Designing a minibinder for 2-amino-4-hydroxy-6-hydroxymethyldihydropteridine pyrophosphokinase

The target, 2-amino-4-hydroxy-6-hydroxymethyldihydropteridine pyrophosphokinase, has this sequence: MYLGLGSNLGDRKQNLLQAESLLNLLIVEASSFYDTEPVDFLEQPWFLNRVLKIETDLPPRKLLQRCQQVEIKMGRKREIPKGPRIIDIDILFYGDLIVNEPDLIIPHPGIPERKFVLDPMNEIAQGFIHPQLQQPIHEILQSCPDNSVVIRRADLA

The starting minibinder is: NRLWEQGYAVWRQLSRAELEEQYALIRARYEQLAGAPPDEYDAGWRAERLARLRLNLDIIEELLRQ

Predicted starting complex, target first:
Amino acid sequence: MYLGLGSNLGDRKQNLLQAESLLNLLIVEASSFYDTEPVDFLEQPWFLNRVLKIETDLPPRKLLQRCQQVEIKMGRKREIPKGPRIIDIDILFYGDLIVNEPDLIIPHPGIPERKFVLDPMNEIAQGFIHPQLQQPIHEILQSCPDNSVVIRRADLA
Amino acid sequence: NRLWEQGYAVWRQLSRAELEEQYALIRARYEQLAGAPPDEYDAGWRAERLARLRLNLDIIEELLRQ
């Protein structure tokens, strides 16, 4: 399973590390941190993003609830929709499972068009096959139309 | 300019070698997007992305001059 984490408010690195601790999941591998340019609402600070490879017995709905509980605990108020936030946690993949429910879509639908997901995924899982597109991550990244700036911050490891 | 300051806060943390590497990558993306057929992308989206790529190139150029 793969989770995407992001923060653009406060101490971004510490926010990601705190979220990782509060998730209380087995982290098999983590990407570098990436500084990423905002895509939707431009007048906000840049994000720090990371992708985690995890292992869990939680079914997809329970995993979503765990992610949402951590988000609530760390950031109880959002003052502006799509604006700055202490933490976001997205389920990117759950093995080869395809889920299409109104509040739970796996694989995450944004993956093919978001370099801030694809670059870290390519670092730790370049050969991983997207179960719907039937393409490895490195091919999806090559075809990605996203021109936003994504900077690998190996120095923050 | 708020966008400039937000980008500058990140770019200033990189080494000169990293800035030069990123500059080359961003310039290549800018040229690829600017040279793409007019109907390949939504025109408003393309103009907005070119402006953001140019902003980042300008920030890096400023840092490399220092």

All structures and binding outcomes described here are computed predictions, not measurements.

The first design makes three swaps in the binder: L to W at position 3, R to E at 29 and R to E at 49. L3 rests against target L42 and E43, R29 lies near the like-charged target K115, and R49 grazes target N147. The calculation strongly disfavors the combination. No reliable complex emerges, and the blame cannot be assigned to any one swap. The parent sequence, meaning the best design so far, remains the starting one.

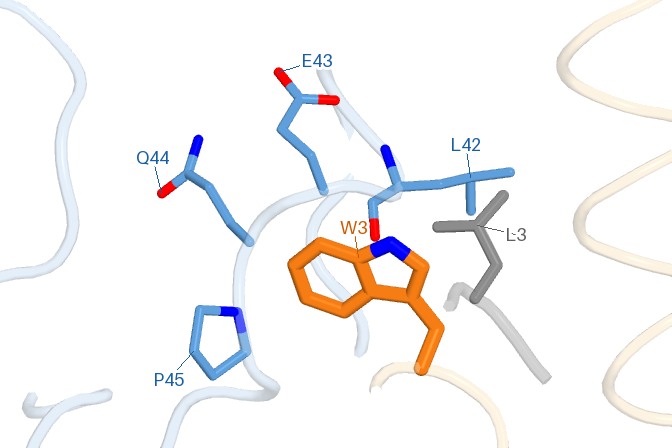
L to W at position 3 near target L42, E43, Q44 and P45, with the old side chain gray, the new one orange and target residues blue. In every panel, a dashed line is a polar contact in that particular model; the text follows the consensus of the predictions, so the two can differ.

Next come L to F at position 3, R to L at 52 and N to G at 56. L3 touches target L42 and E43. In the third helix, R52 lies against L42 and forms a salt bridge with target E37, while N56 hydrogen-bonds to E37 and touches target V149. This design is far less likely to bind, by the model, which cannot place it with confidence. Removing both polar partners of E37 is a plausible cause.

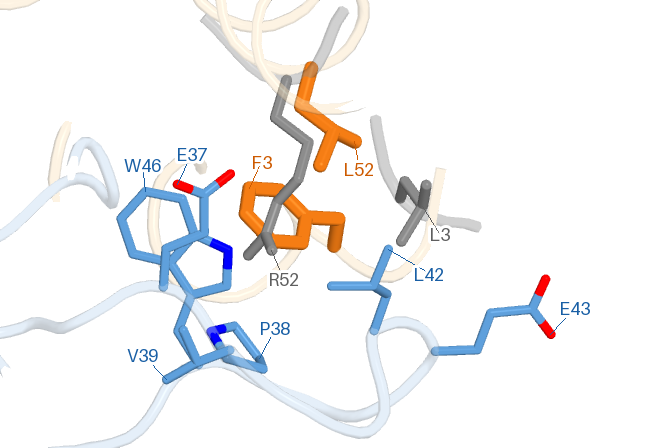
L to F at position 3 and R to L at 52, overlaid on the parent's pose near target E37, L42 and E43.

The third design combines V to I at position 10, G to A at 35 and W to L at 45. V10 sits against target D35 and W46, binder G35 has no consistent contact, and binder W45 skims target P145 and N147. The set is predicted to improve binding and becomes the parent sequence. I10 keeps the same neighbors, and neither A35 nor L45 holds onto the target, so the contacts do not explain the gain.

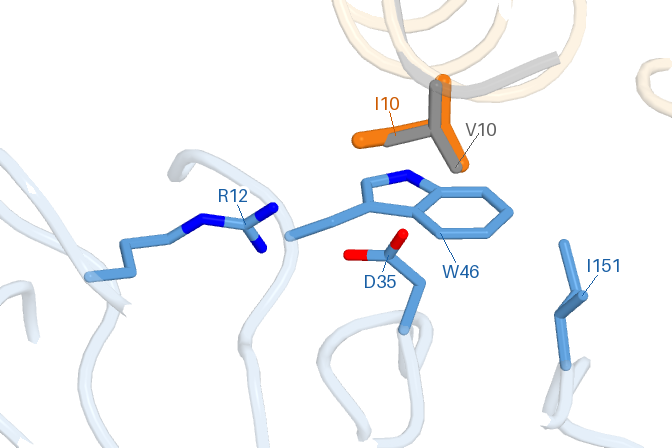
V to I at position 10, beside target D35, W46 and I151.

On this parent, the swaps are G to W at position 7, Q to Y at 13 and R to K at 52. G7 just reaches target W46, Q13 hydrogen-bonds to target R153, and R52 pairs with target E37. Binding is predicted to be much impaired. The binder docks differently, with W7 on target E43 and Q44, Y13 on I80, and K52 brushing F41. Keeping a positive charge at 52 does not preserve the arrangement here, though a bulky ring at 7 could also force it apart.

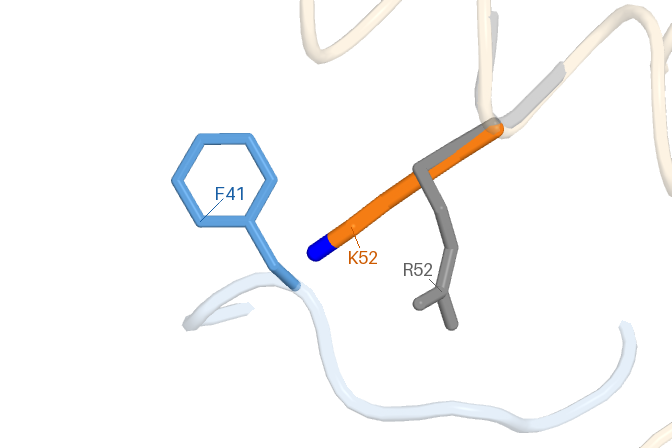
R to K at position 52 near target F41, with the parent binder overlaid on the variant's pose.

A single swap follows, N to E at position 56, replacing the amide that hydrogen-bonds to target E37 and touches V149. It is heavily disfavored by the calculation, and no dependable pose is found. Glutamate probably sets one negative charge against another while giving up the hydrogen-bond donor.

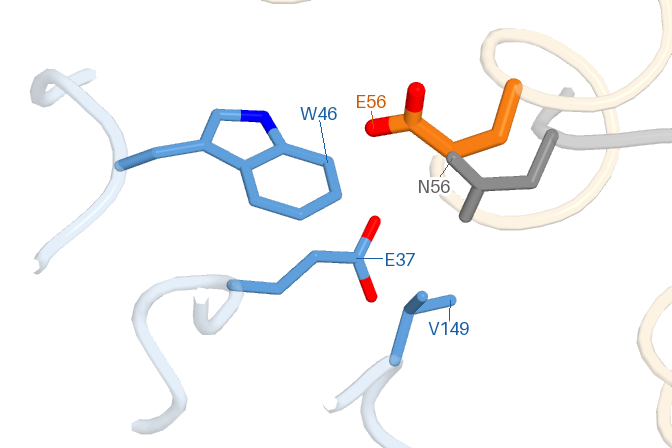
N to E at position 56, with target E37, W46 and V149.

Another design carries L to F at position 3, E to Q at 48 and R to F at 52. All three original residues touch target L42, with L3 also reaching E43 and R52 bridging to E37. By the model, binding becomes far less likely, and the binder's placement is uncertain. Phenylalanine cannot supply the salt bridge, which may matter, but the three effects are entangled.

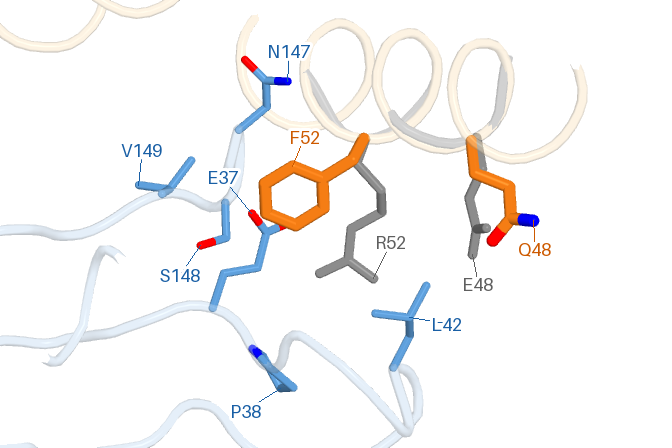
R to F at position 52 and E to Q at 48, overlaid on the parent's pose near target E37, P38 and L42.

Back in the first helix, the swap is W to F at position 11. W11 lies on a hydrophobic patch formed by target W46, V149 and I151. The change is predicted to impair binding. F11 still touches all three, but binder L14 moves from target R153 to I151, and binder L53 picks up target N147. The smaller ring probably covers the patch less fully, leaving its neighbors to readjust.

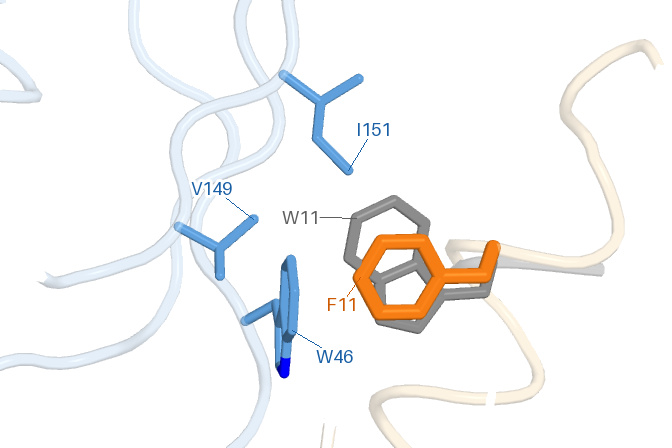
W to F at position 11, against target W46, V149 and I151.

R to I at position 52 is then made alone, replacing the arginine that contacts target E37 and L42. The calculation disfavors it by a wide margin. I52 retains L42, but the salt bridge is gone and the binder shifts. Binder N56 loses its hydrogen bond to E37, and binder Q6 and L14 leave target Q44 and R153. The arginine seems to hold the whole interface in register, which hydrophobic contact alone cannot do.

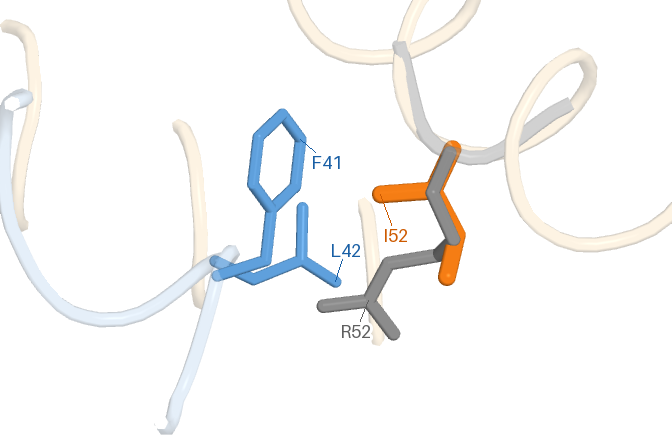
R to I at position 52 near target F41 and L42, with the parent binder overlaid on the variant's pose.

I to V at position 10 restores the original residue where I10 meets target D35 and W46. Predicted binding is essentially unchanged, and the parent keeps its isoleucine. Valine makes the same contacts, so either branched side chain appears adequate. The earlier gain therefore probably owes more to A35, L45 or both. Alanine generally stabilizes helices better than glycine, but those two swaps are not separated.

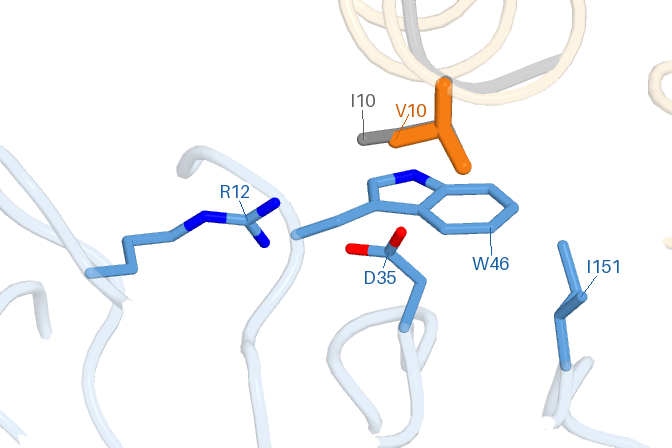
I to V at position 10, beside target D35, W46 and I151.

Now L to F at position 3 is tried by itself, at the leucine resting on target L42 and E43. The result is less likely to bind, by the model. F3 keeps both partners, but binder Q6 loses target Q44. The rigid ring may nudge this end of the helix away from the target loop.

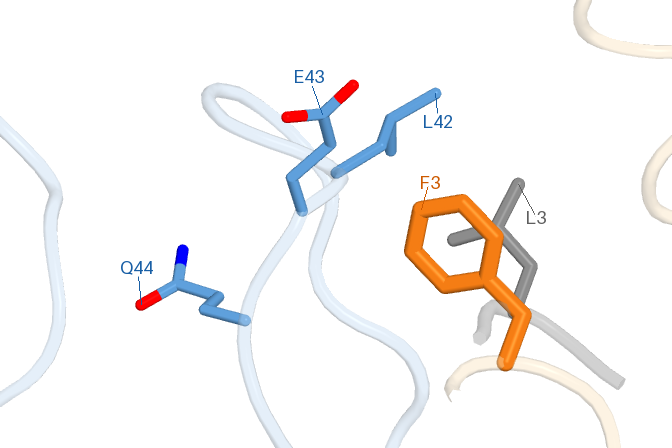
L to F at position 3, with target L42, E43 and Q44.

The next design joins L to K at position 33, R to F at 49 and R to H at 52. L33 and R49 lightly touch target N147, R49 also skims P145, and R52 contacts target E37 and L42. These swaps are predicted to impair binding severely and yield no trustworthy complex. Histidine is shorter than arginine and mostly neutral, so a lost salt bridge is a reasonable suspect, though the other swaps may contribute.

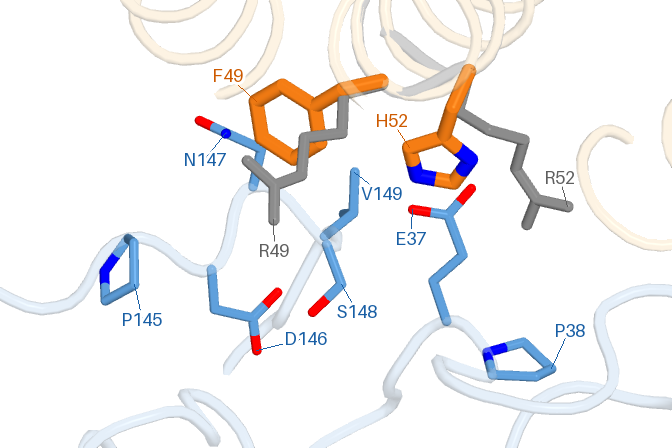
R to H at position 52 and R to F at 49, overlaid on the parent's pose near target E37, P145 and N147.

N to K at position 56 puts a positive charge in place of the amide bonded to target E37. The calculation strongly disfavors this design. K56 does form a salt bridge, but with target E43, in a different binding pose. Since both charges fare badly here, the site probably needs the short reach and hydrogen-bond geometry of asparagine more than charge complementarity.

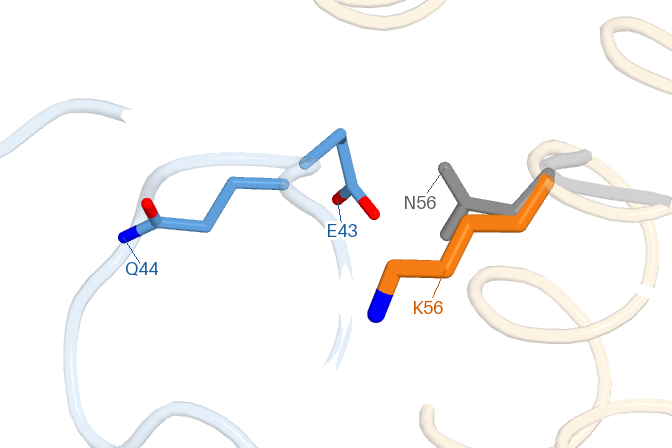
N to K at position 56 near target E43 and Q44, with the parent binder overlaid on the variant's pose.

With W to R at position 11, the swap again falls on the ring covering target W46, V149 and I151. The model makes this design much less likely to bind and gives it no convincing placement. A flexible, charged side chain is presumably costly to bury on this patch. Taken with the phenylalanine result, this suggests that both aromatic character and size count.

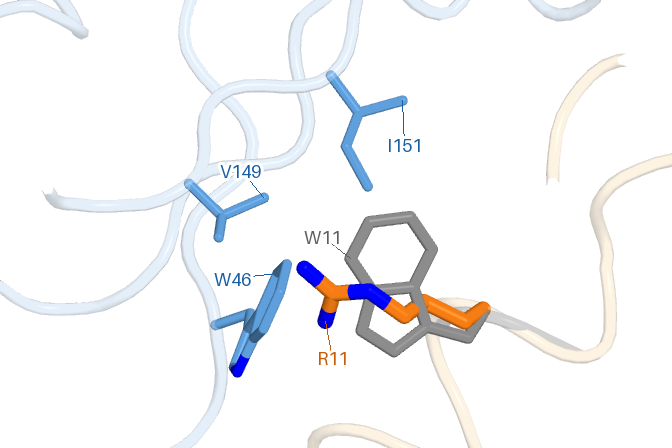
W to R at position 11, overlaid on the parent's pose near target W46, V149 and I151.

Q to W at position 6 changes a residue lying against target Q44 and P45. This swap is favored by the calculation and enters the parent sequence. W6 keeps both contacts and extends to target E43, although binder L3 lets go of target L42. A broad indole can lie across a proline ring and the aliphatic parts of polar side chains, which likely explains the gain.

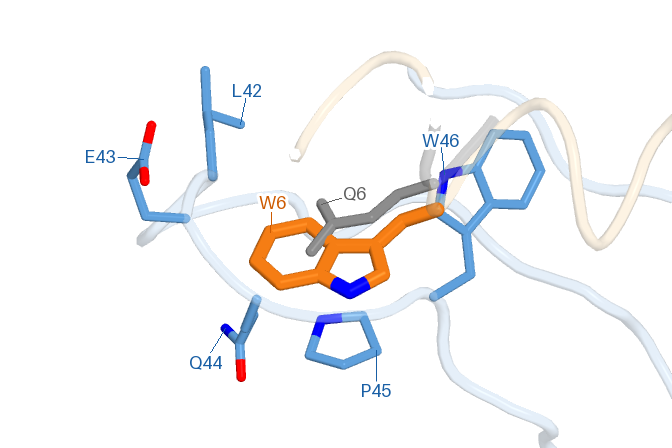
Q to W at position 6, along target E43, Q44 and P45.

In the third helix, R to A at position 49 trims a side chain that makes only glancing contact with target N147. It is predicted to improve binding, and it too is carried forward. A49 now sits against N147, and binder R29 gains a hydrogen bond to the same residue. Removing the long arginine seems to let this target loop settle closer to the binder.

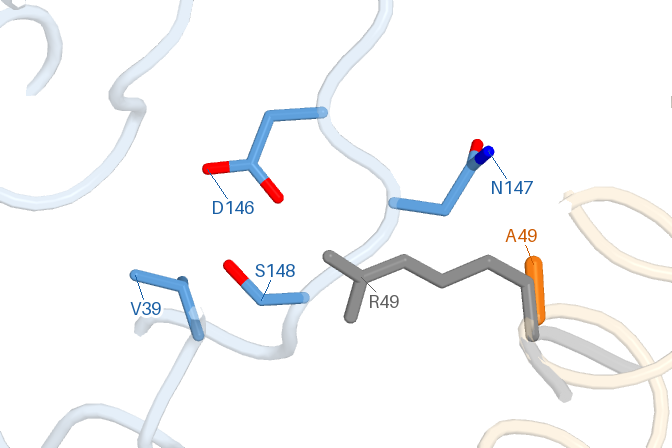
R to A at position 49, near target D146, N147 and S148.

The following design has L to W at position 25, L to W at 45 and N to Q at 56. Neither leucine makes a lasting target contact, while N56 hydrogen-bonds to target E37. Binding is far less likely by the model, with no well-defined complex. Glutamine keeps the amide but adds a carbon, which could spoil the geometry at E37. The two tryptophans might equally disturb the binder's own packing.

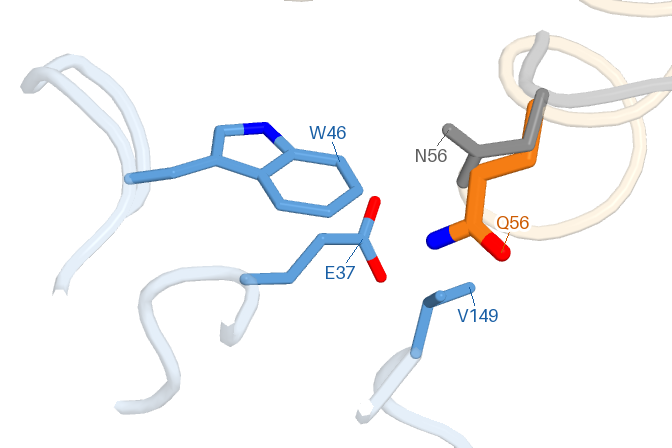
N to Q at position 56, overlaid on the parent's pose near target E37, W46 and V149.

Then come I to N at position 10, L to I at 33 and A to N at 49. I10 contacts target D35 and W46, L33 grazes target N147, and A49 rests on it. A large loss of binding is predicted, and the docking is unresolved. Asparagine may be too polar beside W46 or too large beside N147, but this design cannot distinguish those possibilities.

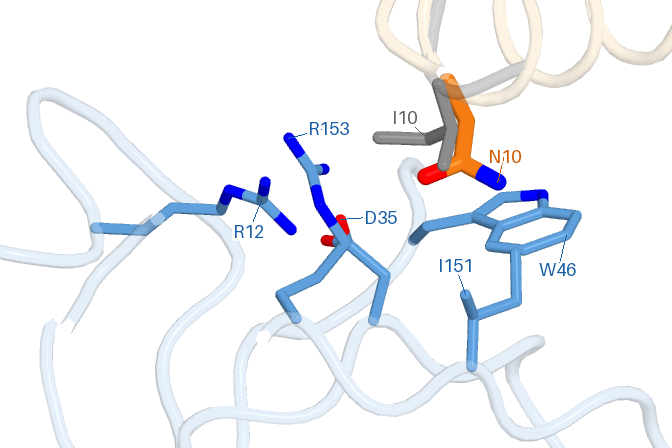
I to N at position 10, overlaid on the parent's pose near target D35, W46 and I151.

Another combination is L to F at position 3, G to S at 7 and L to K at 33. L3 touches target E43, while G7 and L33 are in marginal contact with target W46 and N147, respectively. The calculation disfavors it, and the parent stands. F3 reaches target L42 as well as E43, S7 sits against W46 and hydrogen-bonds to it, and K33 still only grazes N147. Binder R29 trades its bond to N147 for one to the backbone of target S148. The added contacts do not explain the loss, though F3 was also disfavored alone on an earlier parent.

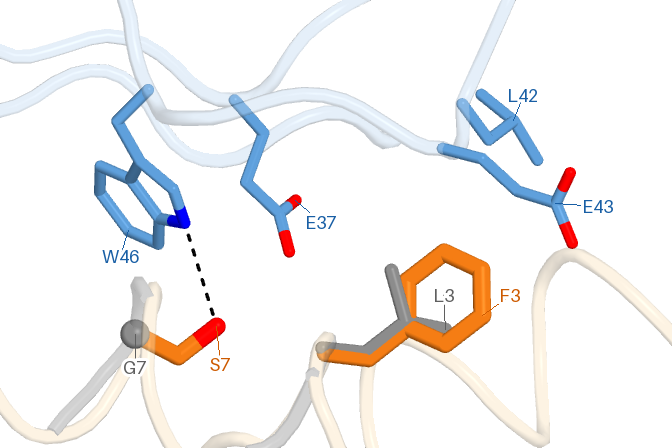
L to F at position 3 and G to S at 7, near target L42, E43 and W46.

The best design overall carries Q to W at position 6, V to I at 10, G to A at 35, W to L at 45 and R to A at 49. It is far more likely to bind than the starting sequence, by the model, and its interface is predicted with confidence.

Its sequence is: NRLWEWGYAIWRQLSRAELEEQYALIRARYEQLAAAPPDEYDAGLRAEALARLRLNLDIIEELLRQ

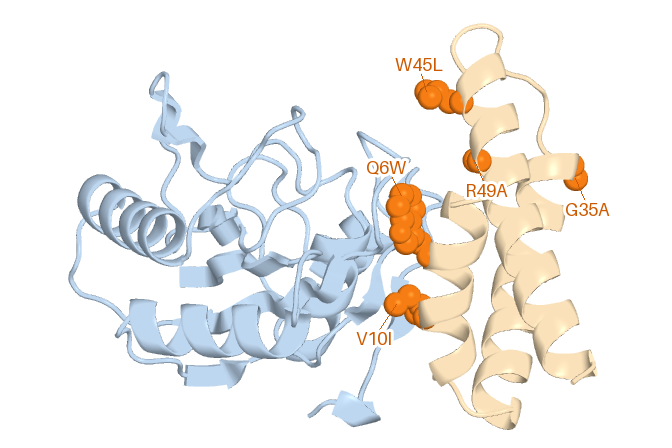
The final complex, with the target pale blue, the binder pale orange and side chains that differ from the start shown as orange spheres.

For this target, the predictions favor a binder that meets E37 with an arginine salt bridge from position 52 and an asparagine hydrogen bond from position 56. Every design altering either residue is strongly disfavored, including single swaps at each. On the target's hydrophobic strand patch, they favor tryptophan at binder position 11 over W46, V149 and I151, with isoleucine or valine beside it at position 10.

Along the target loop from E43 to P45, the predictions prefer tryptophan at binder position 6 and leucine over phenylalanine at 3. Near target N147 they favor a small alanine at 49, which appears to give binder R29 room to hydrogen-bond. Binder Q13 and L14 on target R153, and binder E48 on target L42, complete the modelled interface but are never varied alone. A35 and L45 are supported only as a pair. The changes to avoid, on these predictions, are removing the charge at 52, putting a charged residue at 56, and shrinking or charging the side chain at 11.